# Designing a minibinder against a cyclophilin TM1367-like protein

The target was the cyclophilin TM1367-like domain-containing protein from Nitrososphaerota.

Target sequence: MSSKDKILQSRTLSYQKIMLDVRGVSIRLHLKRHLAPRTVRRILASLPLRGHVHSLGQMVYINAEIKSSLERGRDDFSAGDIAFLPGQQCLCFIVGDYDTKKLMTPLGVMEGDISILKSLQSGDTMSIYEDTT

Starting binder: NEERRRERAEELEDQLYEALYLLERFLENGPSPARRRKITRKFERLIRELDAFEGSEELEKQAAEIRRAAEELFAAFLAL

Here is the predicted structure of the unmutated complex.
């Protein structure tokens, strides 16, 4: 195995799997610890999380009451991305291409079909918890 | 106290992932003497701090695992 391959393989070992449940649908989330080690660690330490759903354009979010400074902030995200908005302490789930005027911490990606997120309404809640399976 | 030592072990683990990110960027953006020096200093500092780490048997075992991973990545980097 080449040195480059060893480094790339170590990257995949940094992924942390957690679950999102909403309206009876489960979505696996892959957090990438090497992108945002401190923010990911603090999210994992706060699980389980439960929150009221909010929508803004191509983004669904919950307030998470997690204090973490911006890590490797970006202002462009695509459908399937997970991000953290430090100033509002929001855990954000991106459902379409999204240019934000504020930088957000990239956290990782959602796996599989995320279409349910586009139909969520005021009054819906999410649960986020460790994947023990 | 043990709480402070646990927090320090977590910070060293964060630094391992920061170093891994720098290696990923190095592979994508290509080498330069400045990038090599930055990555070298990052790994050397991390390994020295892991060598100096003291704590409970559990925490020292955790630090040893982090050190082993750091050494493997550093060796792979030096071979580039």
């Amino acid at each position: 195995m080449s040195s480059k391959d060893k480094i790339l393989q170590s990257r995949t070992l940094s992924y942390q799997k957690i679950m999102l449940d909403v309206r009876g649908v489960s979505i696996r989330l892959h957090l990438k610890r090497h992108l945002a080690p401190r923010t990911v660690r603090r999210i994992l330490a706060s699980l389980p999380l439960r929150g009221h759903v909010h929508s803004l354009g191509q983004m669904v979010y919950i307030n998470a009451e997690i204090k973490s400074s911006l890590e490797r902030g970006r202002d462009d995200f695509s459908a399937g991305d997970i991000a953290f908005l430090p100033g509002q302490q929001c855990l954000c789930f991106i459902v379409g291409d999204y240019d934000t005027k504020k930088l957000m911490t990239p956290l990782g990606v959602m796996e599989g079909d995320i279409s349910i997120l586009k139909s969520l309404q005021s009054g819906d809640t999410m649960s986020i918890y460790e994947d023990t399976t | 106290n043990e709480e402070r030592r646990r927090e320090r072990a977590e910070e060293l683990e964060d630094q391992l992932y920061e170093a891994l990110y720098l290696l990923e960027r190095f592979l994508e953006n290509g080498p330069s003497p400045a990038r090599r020096r930055k990555i070298t200093r990052k790994f050397e500092r991390l390994i020295r701090e892991l060598d100096a780490f003291e704590g409970s048997e559990e925490l020292e075992k955790q630090a040893a695992e982090i050190r082993r991973a750091a050494e493997e990545l550093f060796a792979a980097f030096l071979a580039l």

All structures and changes in binding described here were predicted by computation, and none was confirmed by measurement.

## Binder position 18 and the two ends of the interface

The first candidate combined E10D, E18W and L73H, and its expected binding was weaker than that of the template, the best design so far. In the starting binder, Glu10 and Glu18 of helix 1 formed salt bridges with target Arg41 and Arg38, while Leu73 of helix 3 lay against target Ile7. The candidate had no reliable bound structure, and the loss could not be assigned to one substitution.

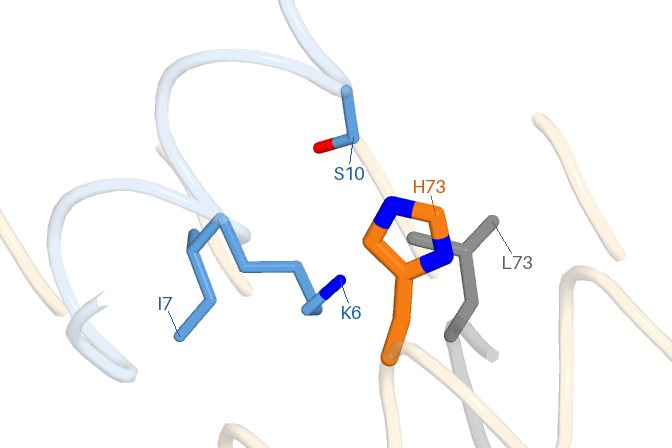
L73H is shown near target Lys6, Ile7 and Ser10, with the old side chain gray, the new one orange and target residues blue, as in every close-up. Only one of the repeated predictions is pictured each time, with dashes for its possible hydrogen bonds; only those that persist from model to model count as bonds in the text.

With E18K, A76S and L80M, predicted binding was reduced. Binder Ala76 had touched target Ser3 and Ile7, with a backbone hydrogen bond to Ser3, and the terminal Leu80 also rested on Ser3. Again no dependable complex emerged. Placing lysine opposite target Arg38 may have turned attraction into repulsion.

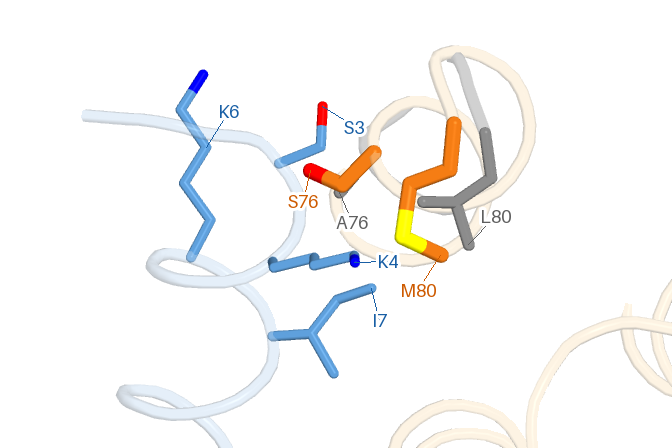
A76S and L80M are shown with target Ser3, Lys4, Lys6 and Ile7.

The E18H variant lost affinity in the prediction. This substitution alone removed the carboxylate paired with target Arg38 and left the binding mode uncertain, suggesting that the starting binder tolerated histidine poorly here.

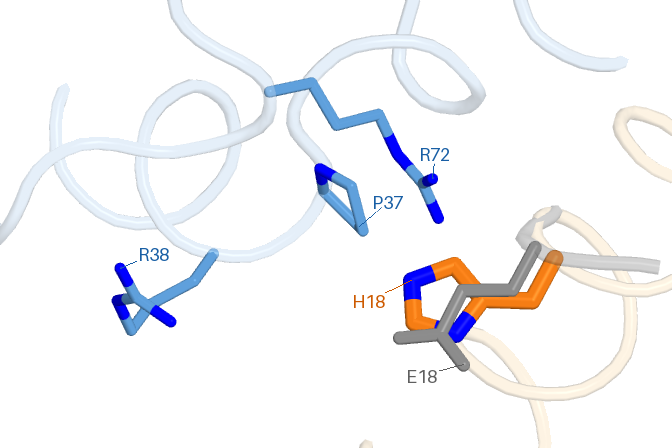
E18H is shown with target Pro37, Arg38 and Arg72.

## The surface around target His34 and Arg72

Introduced into helix 1, E24L gave a greatly improved predicted affinity. Binder Glu24 had made a salt bridge with target Arg11 and a hydrogen bond to His34. Leu24 packed against both, and binder Tyr17 gained a hydrogen bond to the backbone of target Leu13. Arginine's carbon chain and histidine's ring offer surfaces for nonpolar contact, and leucine probably used them without the cost of stripping water from a carboxylate. This candidate became the template.

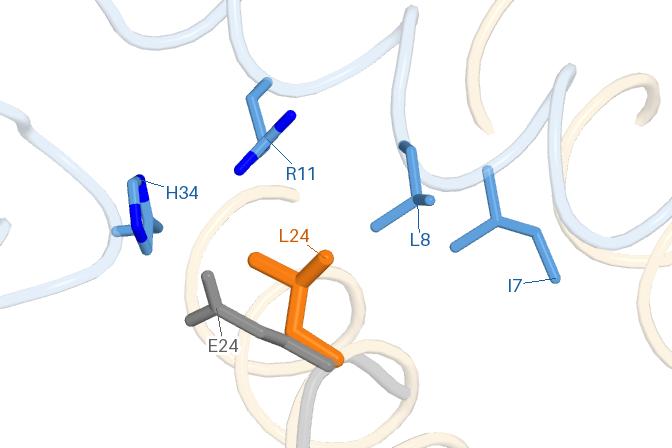
E24L is shown with target Ile7, Leu8, Arg11 and His34.

For the Y21G variant, binding was expected to be stronger than the template's. Binder Tyr21 had lain against target His34, Leu35 and Arg72, whereas glycine only grazed His34. Binder Tyr17 also lost contact with His34, and binder Arg25 came up against the like-charged target Arg72. These contacts did not explain the gain, although the tyrosine ring may have crowded the site. Y21G was carried forward.

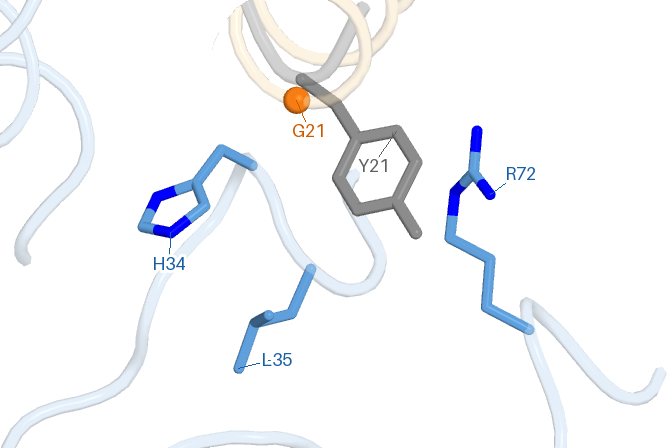
Y21G is shown with target His34, Leu35 and Arg72.

After R25E, F77M and L80F, predicted binding was essentially unchanged. Binder Glu25 replaced the repulsion from target Arg72 with a salt bridge, and Phe80 reached target Lys4 as well as Ser3. However, Met77 lacked Phe77's faint contact with target Ile7, and binder Leu27 lost target Lys4 and Leu8. Gains and losses may have cancelled, and the template was retained.

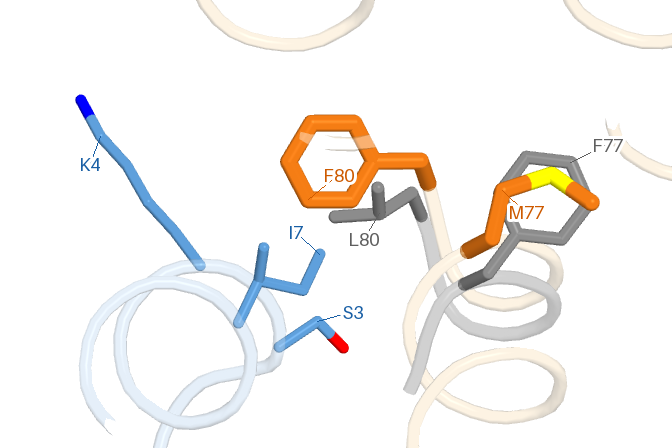
L80F and F77M are shown with target Ser3, Lys4 and Ile7.

The E18Q variant kept about the same predicted affinity. Binder Gln18 gave up the salt bridge with target Arg38 and packed against Pro37 instead. On this template, the charge thus appeared dispensable when a polar side chain of similar shape took its place. The substitution was not adopted.

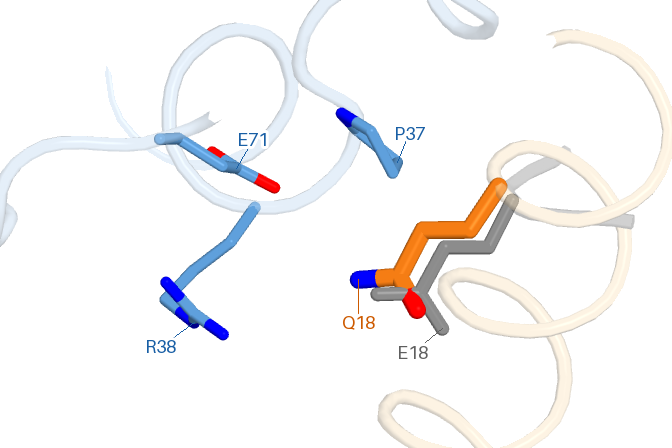
E18Q is shown with target Pro37, Arg38 and Glu71.

Together, Y17E, E18D and L24N gave a severely compromised predicted affinity. Binder Tyr17 had nestled among target Leu13, Ser14, Arg33 and Pro37, and Leu24 had covered Arg11 and His34. Both became smaller and more polar, while the acid facing target Arg38 was shortened. No credible complex was found, plausibly because so much nonpolar packing disappeared at once.

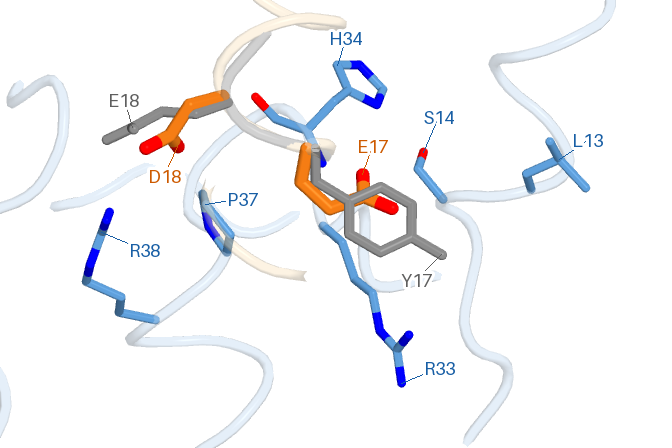
Y17E and E18D, laid onto the earlier design's pose, are shown with target Leu13, Ser14, Arg33, His34, Pro37 and Arg38.

## Helix 3 and the target's N-terminal helix

For the F77W variant, expected binding was on par with the template's. Like phenylalanine, tryptophan only brushed target Ile7, so its larger ring apparently found little to cover. Binder Leu24 picked up a contact with target Leu8, but the template stayed as it was.

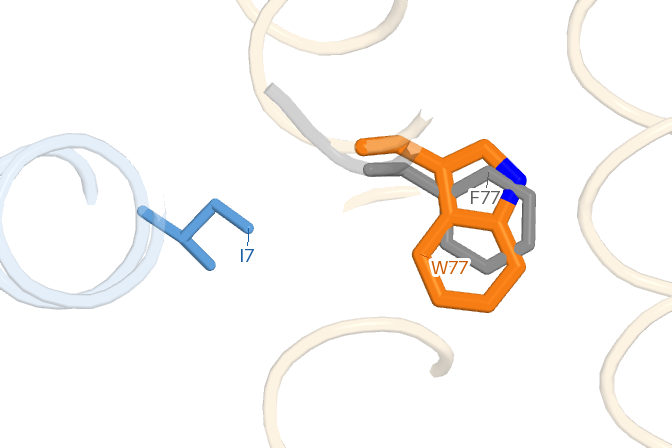
F77W is shown with target Ile7.

Predicted binding after R25F and A76I was sharply reduced. Binder Phe25 removed the positive charge beside target Arg72 but scarcely reached that residue. Ile76 added target Lys6 to alanine's contacts with Ser3 and Ile7, while binder Leu73 lost Ile7. An exposed aromatic ring or a branched side chain in a tight space could have been costly, but the contacts did not settle the cause.

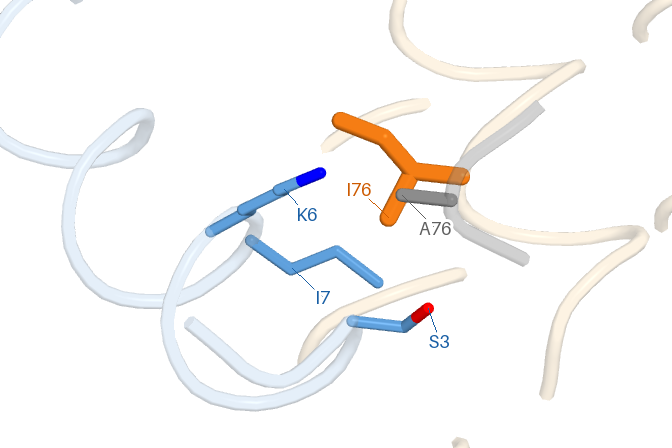
A76I is shown with target Ser3, Lys6 and Ile7.

The candidate carrying Y17F, L22D and A76N gained predicted affinity. Binder Phe17 preserved tyrosine's packing without its hydrogen bond to target Leu13. Leu22 had made no lasting contact, whereas Asp22 formed a salt bridge with target Arg72, to which the backbone of binder Glu18 now also hydrogen-bonded.

Binder Asn76 touched target Ser3, Lys6 and Ile7, and binder Leu73 lost Ile7. The same had happened with Ile76, so that pattern alone could not explain either result. The new charge pair was a plausible contributor, though its effect was not isolated. All three substitutions entered the template.

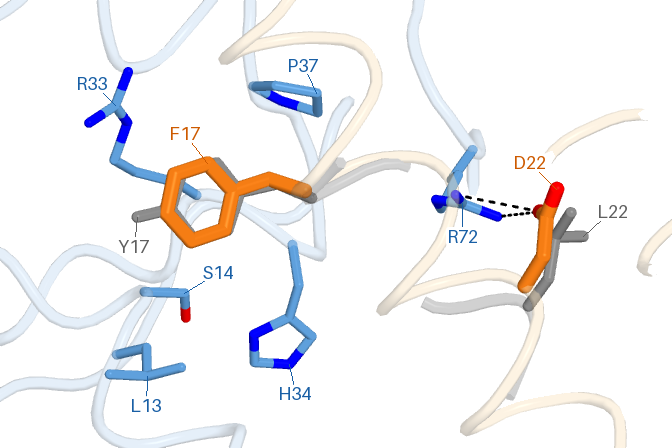
Y17F and L22D are shown with target Leu13, Ser14, Arg33, His34, Pro37 and Arg72.

## Along helix 1 and beyond the contact face

Introducing E18D, D22L and L24R left the predicted affinity heavily compromised. The binder shifted on the target, and Asp18 paired with target Lys32 instead of Arg38. Leu22 could not maintain the salt bridge to target Arg72. Arg24 lost leucine's packing on target Arg11 and His34 and only skimmed Leu8, Ser10, Met110 and Gly112. A positive charge was probably ill suited to the site beside Arg11. The candidate was set aside.

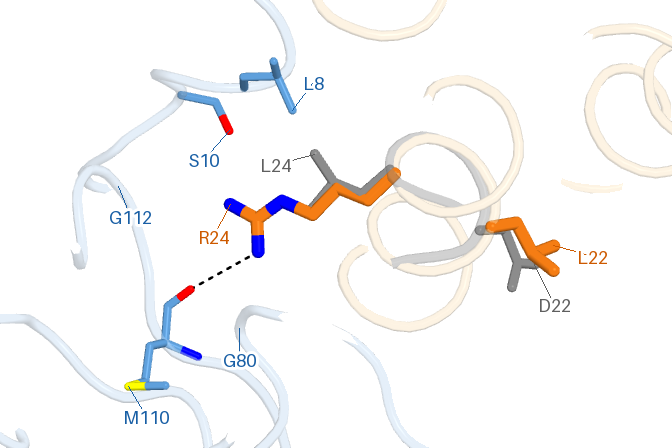
L24R and D22L, with the old binder laid onto the new pose, are shown with target Leu8, Ser10, Gly80, Met110 and Gly112.

With E10D and L20F, binding was expected to match the template's. Binder Asp10 touched target Arg41 as glutamate had. Phe20 added target Arg11 to leucine's contacts with Ser10 and His34, but binder Leu24 lost target Leu8. The ring seemed to redistribute packing without improving it, and neither substitution was kept.

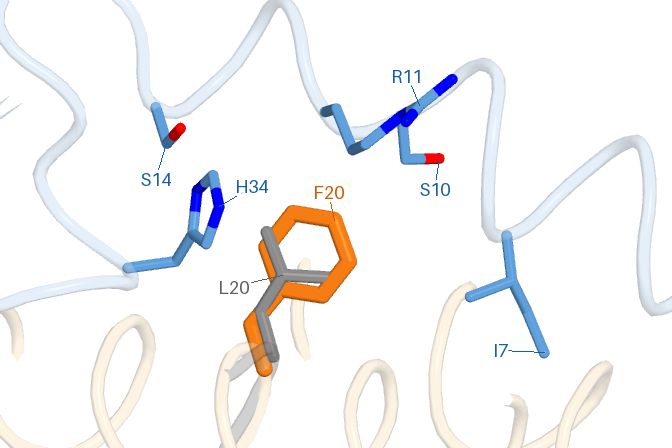
L20F is shown with target Ile7, Ser10, Arg11, Ser14 and His34.

Predicted binding after K61R was effectively unchanged. Neither lysine nor arginine at this helix 3 position made sustained contact with the target, and the charge was conserved, so a neutral result was unsurprising. The template kept Lys61.

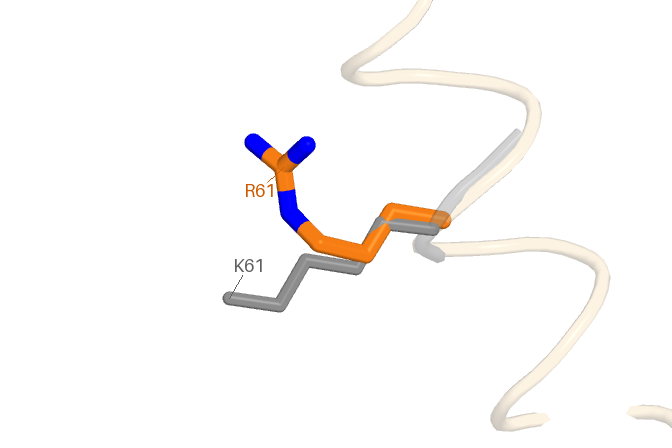
K61R is shown with no target residue near enough to be drawn.

The variant with E18Q, L23M and L27Q lost much of its predicted affinity. Binder Leu23 had rested on target Ile7, and Leu27 on Lys4, Ile7 and Leu8. The candidate bound differently in the model, with Met23 against target His54, Gln27 against His52 and hydrogen-bonded to His54, and Gln18 far from its old role, just touching Gln88. Because E18Q alone had been tolerated on an earlier template, disruption of the leucine pair was the likelier cause.

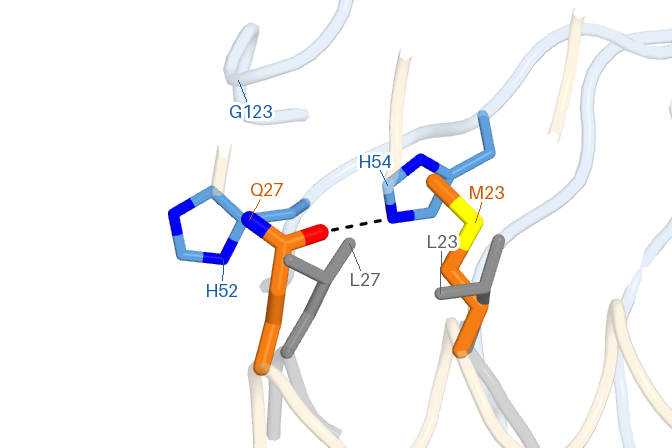
L27Q and L23M, with the old binder laid onto the new pose, are shown with target His52, His54 and Gly123.

Introduced together, E10D and R25E gave an improved predicted affinity. Binder Asp10 stayed against target Arg41, which binder Asp14 now also packed against. Glu25 exchanged a like-charge encounter with target Arg72 for a salt bridge. That reversal offered the clearest rationale, but each substitution had earlier appeared in a neutral combination, and neither was tested alone. Both joined the template.

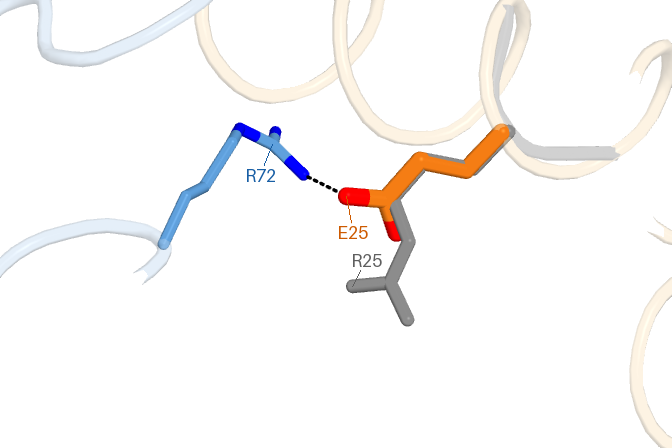
R25E is shown with target Arg72.

For the candidate with E18D, L20F and E57P, expected binding was weaker than the template's. The shorter binder Asp18 formed its salt bridge with target Arg72 instead of Arg38. Phe20 lay on target Thr12 and Leu13 rather than Ser10 and His34, and binder Phe17 lost target Leu13 and Ser14 while gaining Thr12 and His34. Position 57 made no steady contact before or after, though proline can disturb a helix. The rearranged packing may have been less favorable, and the template stood.

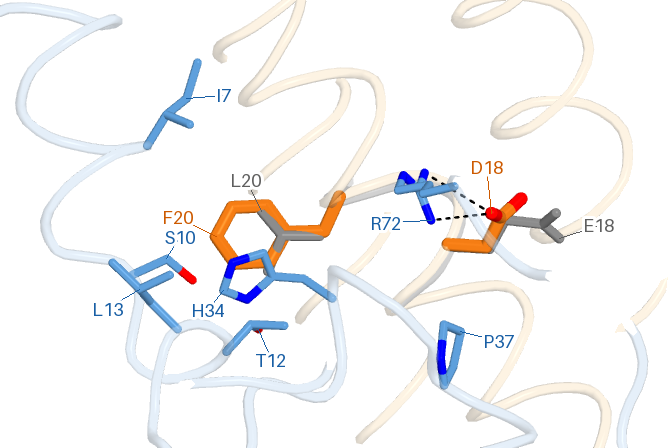
L20F and E18D are shown with target Ile7, Ser10, Thr12, Leu13, His34, Pro37 and Arg72.

## What the target asked of a binder

The best design carried E10D, Y17F, Y21G, L22D, E24L, R25E and A76N. Its modelled interface was confident, and its predicted binding was far stronger than the starting binder's.

Final binder: NEERRRERADELEDQLFEALGDLLEFLENGPSPARRRKITRKFERLIRELDAFEGSEELEKQAAEIRRAAEELFANFLAL

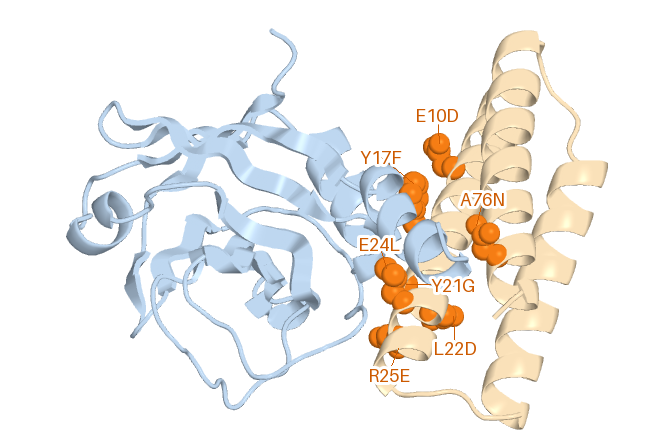
The final complex is shown with the target pale blue, the binder pale orange and the side chains that differ from the start as orange spheres.

The predictions favored a nonpolar strip along binder helix 1. An aromatic residue at position 17 lay among target Leu13, Ser14, Arg33 and Pro37, and Leu20 covered Ser10 and His34. Binder Leu23, Leu24 and Leu27 enclosed target Ile7, Leu8 and Arg11. Leucine at 24 gave the largest gain traceable to a single substitution, despite displacing a salt bridge. Nearby, glycine was preferred to tyrosine at 21.

Around this strip, the predictions favored acidic binder residues facing the target's arginines: Asp10 and Asp14 at Arg41, Glu13 at Arg33, Glu18 at Arg38, and Asp22 and Glu25 at Arg72. Binder Asn76 and Leu80 covered the target's N-terminal helix, while tryptophan at 77 and arginine at 61 added nothing.

The changes to avoid, according to the predictions, were polar or charged replacements at binder positions 17, 24 and 27, and the pairing of Phe25 with Ile76, although this evidence came mostly from combined substitutions. At position 18, only glutamine had stood in for glutamate without a predicted loss.